# A helical minibinder against tubulin-specific chaperone A

A helical surface crowded with charges poses a chemical problem: its polar groups are already well served by water, and a binder must compensate for any water it displaces. This site on tubulin-specific chaperone A from Schizosaccharomyces pombe mixes basic and acidic side chains with a few aliphatic ones.

Target sequence: MSNTVRSLVIKTNVVKRIIKDVELAHIDINEAEKRVQSKIDNGEDSAEIEHQKFVLKKHLEALPDALVRLRNATNDLESISSDSAYEGTPELEQANEYLEKAKEVIEKEQTNFPTNGYH

Starting binder: SLRARIRRRVASAVRRAKRLSPSLQERLERDLRAFVLGSGPARADHELQIVVDFLAAVSAGSGEEARAYLGASPEFRAFIEERYPGLLDLRLD

Backbone model:
Amino acid sequence: MSNTVRSLVIKTNVVKRIIKDVELAHIDINEAEKRVQSKIDNGEDSAEIEHQKFVLKKHLEALPDALVRLRNATNDLESISSDSAYEGTPELEQANEYLEKAKEVIEKEQTNFPTNGYH
Amino acid sequence: SLRARIRRRVASAVRRAKRLSPSLQERLERDLRAFVLGSGPARADHELQIVVDFLAAVSAGSGEEARAYLGASPEFRAFIEERYPGLLDLRLD
């Protein structure tokens, strides 16, 4: 009994953490973009600028990876949340809240980072 | 302070994982503290919560749950896979 609700809570928390990771990834990208531009504007060494461009590239690649993880975690949560044993529980209410949030994030990011059948 | 909070939260979570040997607990505590601090101030609270949740799952003996939290952070997953692969199996008991 409690293990079933515990599984719902854990999968909700995983979704919640990945949503936060997507938010932080956008911050990382913005900061890295500003850092590259600032070093260009200041005339810094070309090797340093290329290093910061590589760092930016790594942040840009991390966002699609986070979205794949979010989609998978959202699917897992949605799958178990359909069990009628959870009806009326606050744990299900929280799961549904994060399912909605996750789907909004995925949809918003899909227009920026297509995640077709390649992965 | 952030550093002191991280130290306390990690130490507490590691000590609650009583199925781990004392020497493993001490090494894990040091390494996880360094991992969280190395994430930088903007990410430290985020990574700390993932680390604490992971350690709670380890303490409960739930490999499936512990692996779920690694899905939230590829950096943390890589760290655990490289340095503590036995925790992923959760056959440490």

All structures here are modeled, and every verdict on binding is a prediction drawn from them, not a measurement. The starting binder, for which the model finds no reliable placement, is the first working design. Edits are always to the binder, and target residues are identified as such.

1. H46R, A72G and I80F, in helices 3, 4 and 5, leave the binder no more likely to bind, by the model. Neither version settles on the target, so there are no trustworthy contacts to compare. The starting sequence stays.

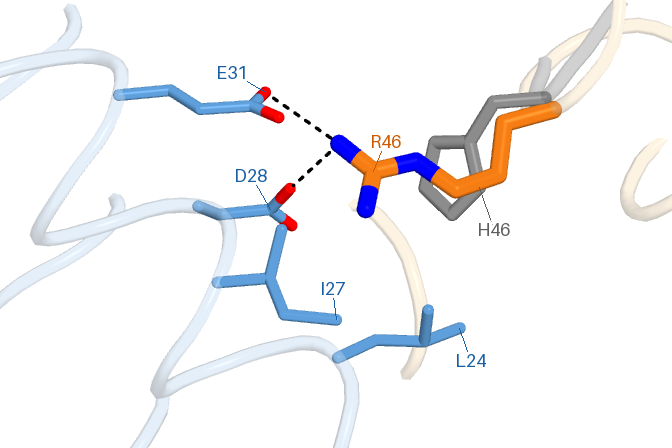
H46R near target L24, I27, D28 and E31, with the old binder laid onto the new pose (old side chain gray, new orange, target residues blue). Only one of the repeated predictions is pictured each time, with dashes for its possible hydrogen bonds; the text counts only contacts that most of the models share.

2. R33I in helix 2, with Q49D and I50T in helix 3, gives a predicted gain, and this mutant becomes the working design. A defined pose appears, in which target R17 forms a backbone hydrogen bond with D49 and a hydrogen bond with T50. I33 has no lasting contact. Threonine offers arginine an oxygen acceptor that isoleucine lacks, which may help, but no edit can be credited alone.

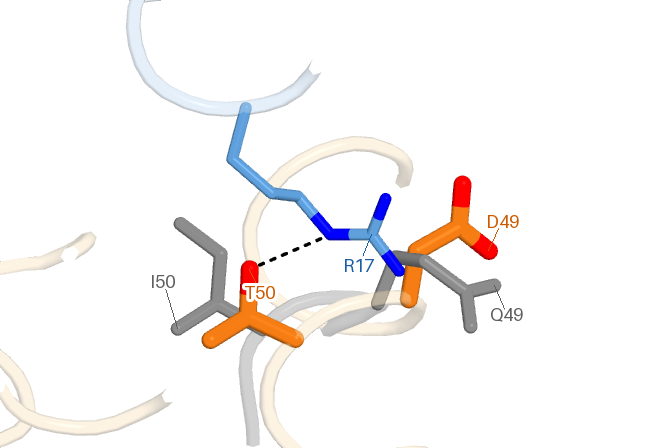
I50T and Q49D beside target R17.

3. E81A, in helix 5, leaves predicted binding about the same. Neither glutamate nor alanine engages the target. Elsewhere R43 gains a hydrogen bond to the backbone of target L24, and E64 rests against target M1, without evident benefit. The edit is dropped.

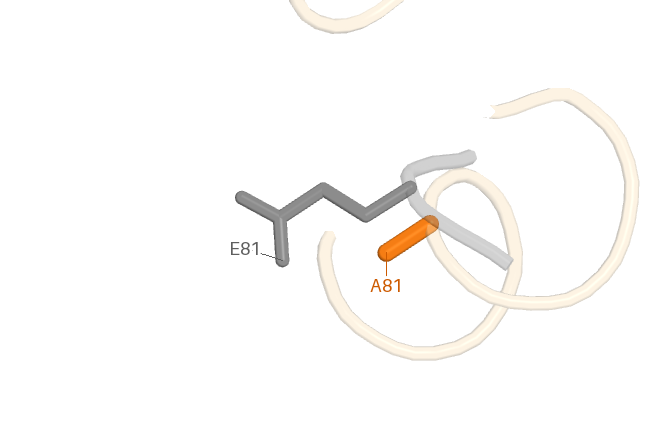
E81A, with no target residue close enough to draw.

4. The mutant carrying P22R, T50I and L70V is predicted to bind worse and is discarded. P22 in helix 2 and L70 in helix 4 have no steady target partners, whereas T50 hydrogen-bonds to target R17. After the edits, the pose is uncertain again. Loss of the hydroxyl is a plausible cause, although the other edits could disturb the binder's fold.

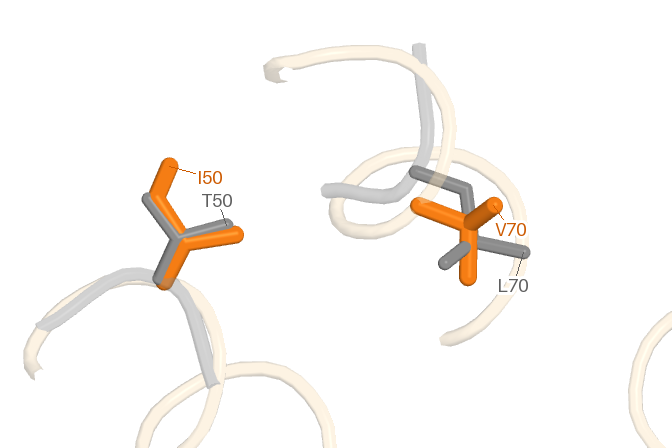
T50I and L70V, with the old binder laid onto the new pose and no target residue within drawing range.

5. K18P, A60G and R67A produce no clear change in predicted binding and are not kept. Glycine gives up the glancing contact of A60, in helix 3, with target R6. Loop position 18 and helix 4 position 67 lack steady contacts before and after, so little of the interface appears to be at stake.

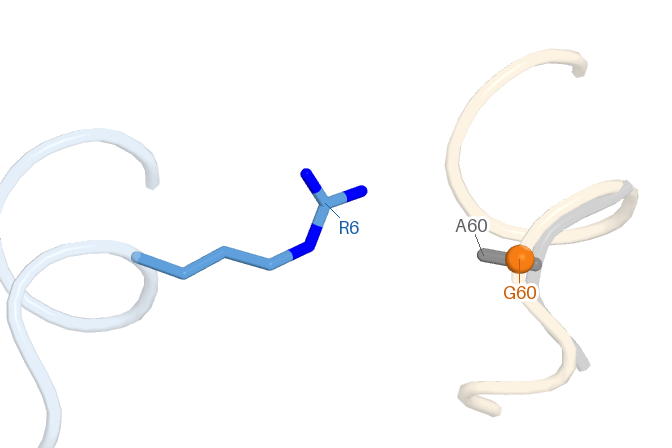
A60G near target R6.

6. With Y69F, in helix 4, the binder is about as likely to bind, by the model. Tyrosine lies against target I10 and N13 and hydrogen-bonds to the latter. Phenylalanine loses that bond, keeps the packing and adds target V14. Other polar contacts are traded: at target R17, for example, a D49 salt bridge appears as the T50 hydrogen bond goes. The tyrosine hydroxyl seems dispensable, and the working design stands.

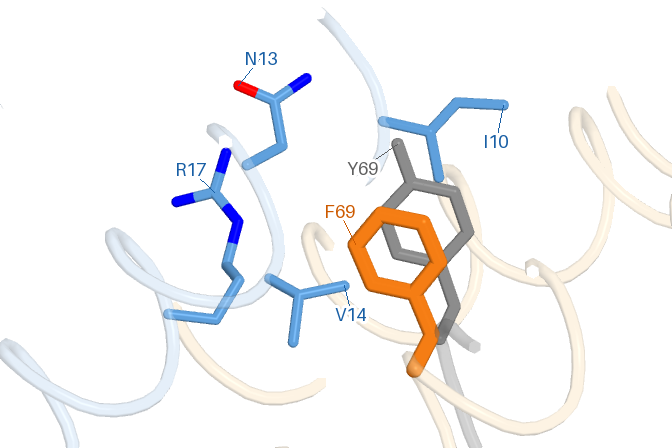
Y69F among target I10, N13, V14 and R17.

7. Y69L brings a large predicted gain and is carried forward. Leucine exchanges tyrosine's contacts with target I10 and N13 for packing against target R17. D53 also packs against that arginine, while S62 and E64 gain hydrogen bonds to target R6 and S7, respectively. Since removing only the hydroxyl changes little, the likely advantage is shape: a smaller aliphatic side chain may let the helices seat better than either ring does.

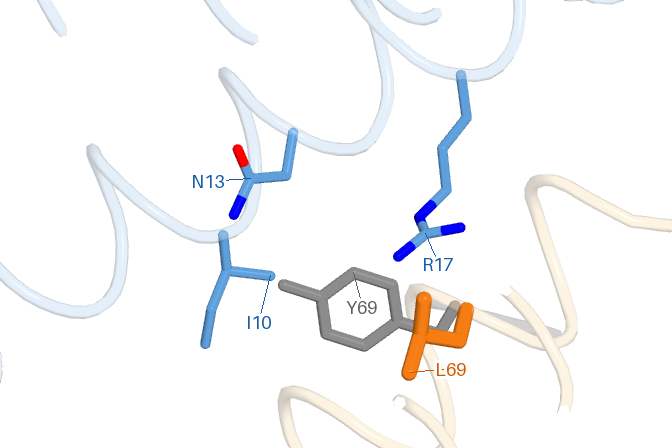
Y69L with target I10, N13 and R17.

8. T50V, D53E and L69Y together make the binder far less likely to bind, by the model, and are rejected. All three original residues meet target R17: T50 by a hydrogen bond, D53 by a salt bridge and packing, and L69 by packing. The mutant cannot be placed reliably. Restoring tyrosine reverses a favorable edit, but the missing hydroxyl and the longer acid may also contribute.

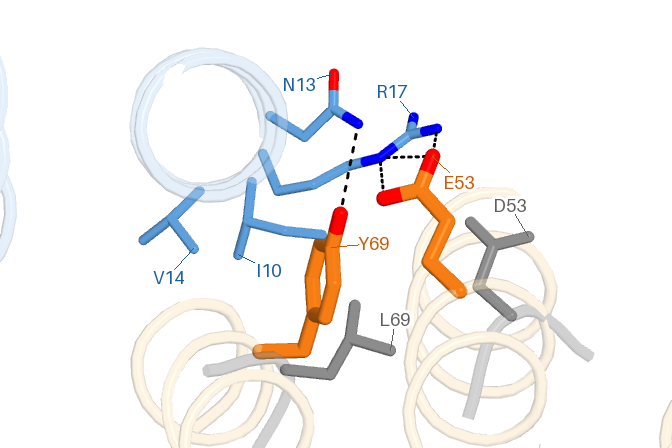
L69Y and D53E with target I10, N13, V14 and R17.

9. The combination of A42K, V52T and S62L is predicted to bind better and becomes the working design. Where A42 only grazes target L24 from its loop, lysine forms salt bridges with target D28 and E31. In another loop, L62 replaces serine's hydrogen bond to target R6 with packing against target N3 and R6. Position 52, in helix 3, stays out of steady contact. The pose shifts, bringing D53 into a hydrogen bond with target N13 and moving E64 from target S7 to a salt bridge with target K11. Both charge pairing and added nonpolar surface could underlie the gain.

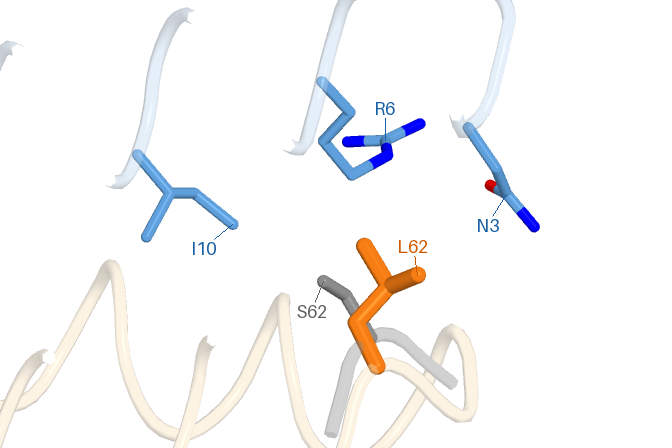
S62L near target N3, R6 and I10, with the old binder laid onto the new pose.

10. L62H causes a large predicted loss, so leucine stays. Histidine still lies against target R6 and even hydrogen-bonds to it, but no longer packs against target N3. The R43 salt bridge to target D21 and the D53 hydrogen bond to target N13 also disappear, despite new contacts for H46. A flat, polar ring apparently seats this loop less well than leucine, and a hydrogen bond does not repay the difference.

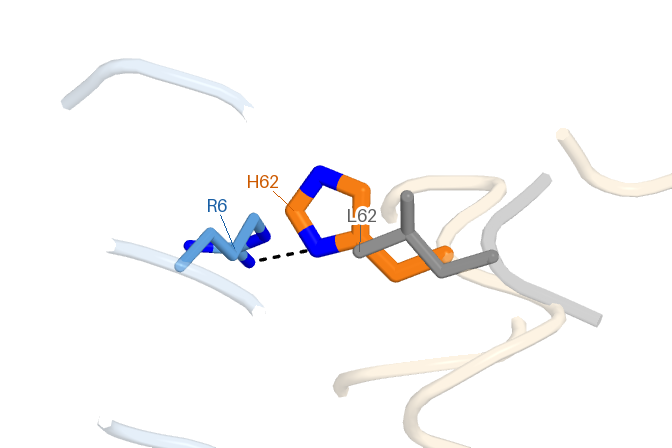
L62H beside target R6, with the old binder laid onto the new pose.

11. E64D, in helix 4, is roughly neutral for predicted binding and is not adopted. Glutamate packs and pairs with target K11, but also sits near the like charge of target D76. The shorter aspartate engages neither, so lost attraction and relieved repulsion may cancel. The salt bridges from K42 to target E31 and from R43 to target D28 also lapse at little apparent cost.

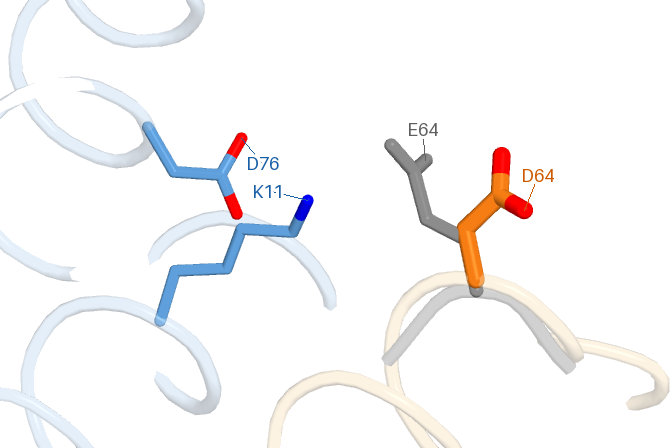
E64D with target K11 and D76.

12. K42W yields a mutant predicted to bind about as well as the working design, which is retained. Tryptophan forfeits the salt bridges to target D28 and E31 and finds no steady partner. Elsewhere, target R17 swaps its D53 salt bridge for one with E47 and gains a hydrogen bond with H46, while A72 meets target I18. These rearrangements may offset the losses, which include the link from R43 to target D21.

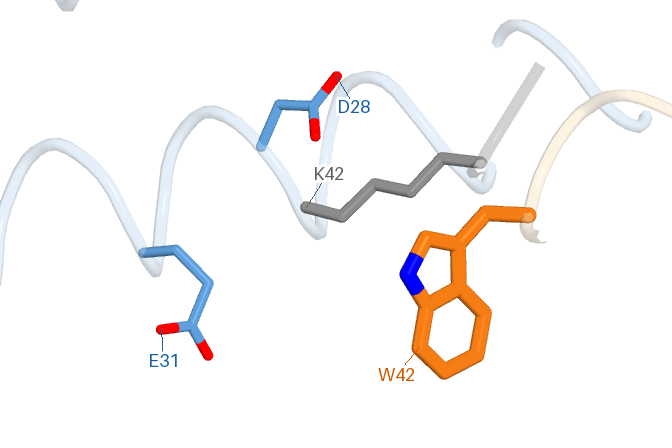
K42W with target D28 and E31.

13. K42A, R67A and A72I amount to a large predicted loss and are set aside. Position 42 loses its salt bridges, and position 67 remains without a partner. In helix 4, A72 sits against target R17, whereas isoleucine only brushes target D21 and R69. The pose shifts, breaking contacts of R43 with target D21 and L62 with target N3. Because earlier mutants tolerate R67A and the loss of K42, bulk at position 72 is the leading suspect, though it is not tested alone.

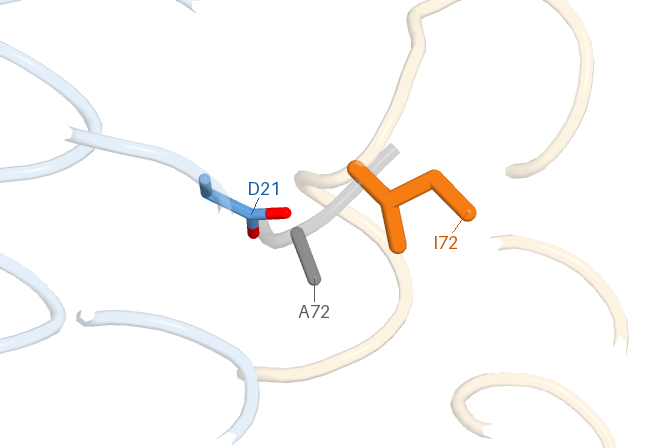
A72I near target D21, with the old binder laid onto the new pose.

14. With L37D, in helix 2, the binder is predicted to bind far worse, and the edit is dropped. Neither side chain holds a target contact, so direct contacts do not explain the result. Nearby, K42 loses its salt bridges to target D28 and E31, as does R43 to target D21. A carboxylate in place of leucine may disrupt the internal packing that positions them.

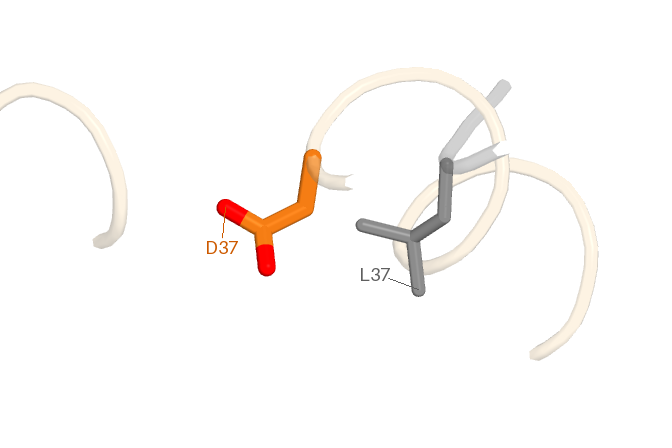
L37D, with no target residue near enough to show.

The best design overall is mutant 9, carrying R33I, A42K, Q49D, I50T, V52T, S62L and Y69L. It is predicted to bind far better than the start, with moderate confidence in its modeled interface.

Final sequence: SLRARIRRRVASAVRRAKRLSPSLQERLERDLIAFVLGSGPKRADHELDTVTDFLAAVSAGLGEEARALLGASPEFRAFIEERYPGLLDLRLD

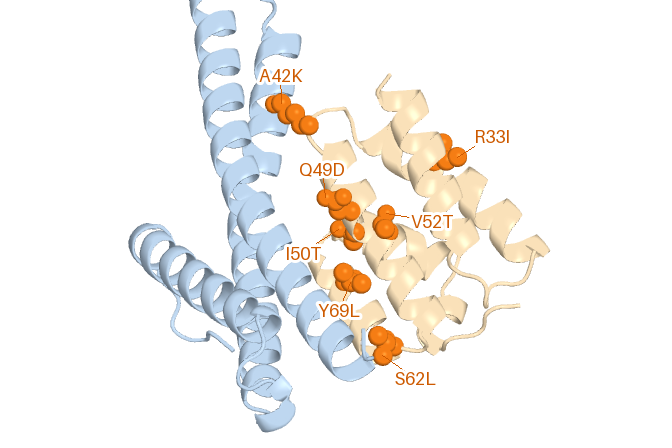
The final complex, with the target pale blue, the binder pale orange and side chains that differ from the start as orange spheres.

The predictions favor a binder that surrounds target R17. In the final pose, H46 and A72 pack against it, while D53 supplies a salt bridge and also hydrogen-bonds to target N13. Polar D49 and T50 accompany the first defined pose, though neither is among the final contacts. On one flank, basic K42 and R43 face the target's acidic D21, D28 and E31. On the other, E64 pairs with target K11, and E65 hydrogen-bonds to target S7. G71 and P74 meet target R69. The salt bridges of K42 and E64 each appear replaceable.

The clearest predicted preferences are for leucine at position 62, against target N3 and R6, and at position 69, which ends up against target I10 and V14. The model disfavors histidine at 62, tyrosine or phenylalanine at 69, and aspartate in place of L37, even though that residue lies outside the interface. Less certainly, it favors keeping position 72 small and a hydroxyl at position 50.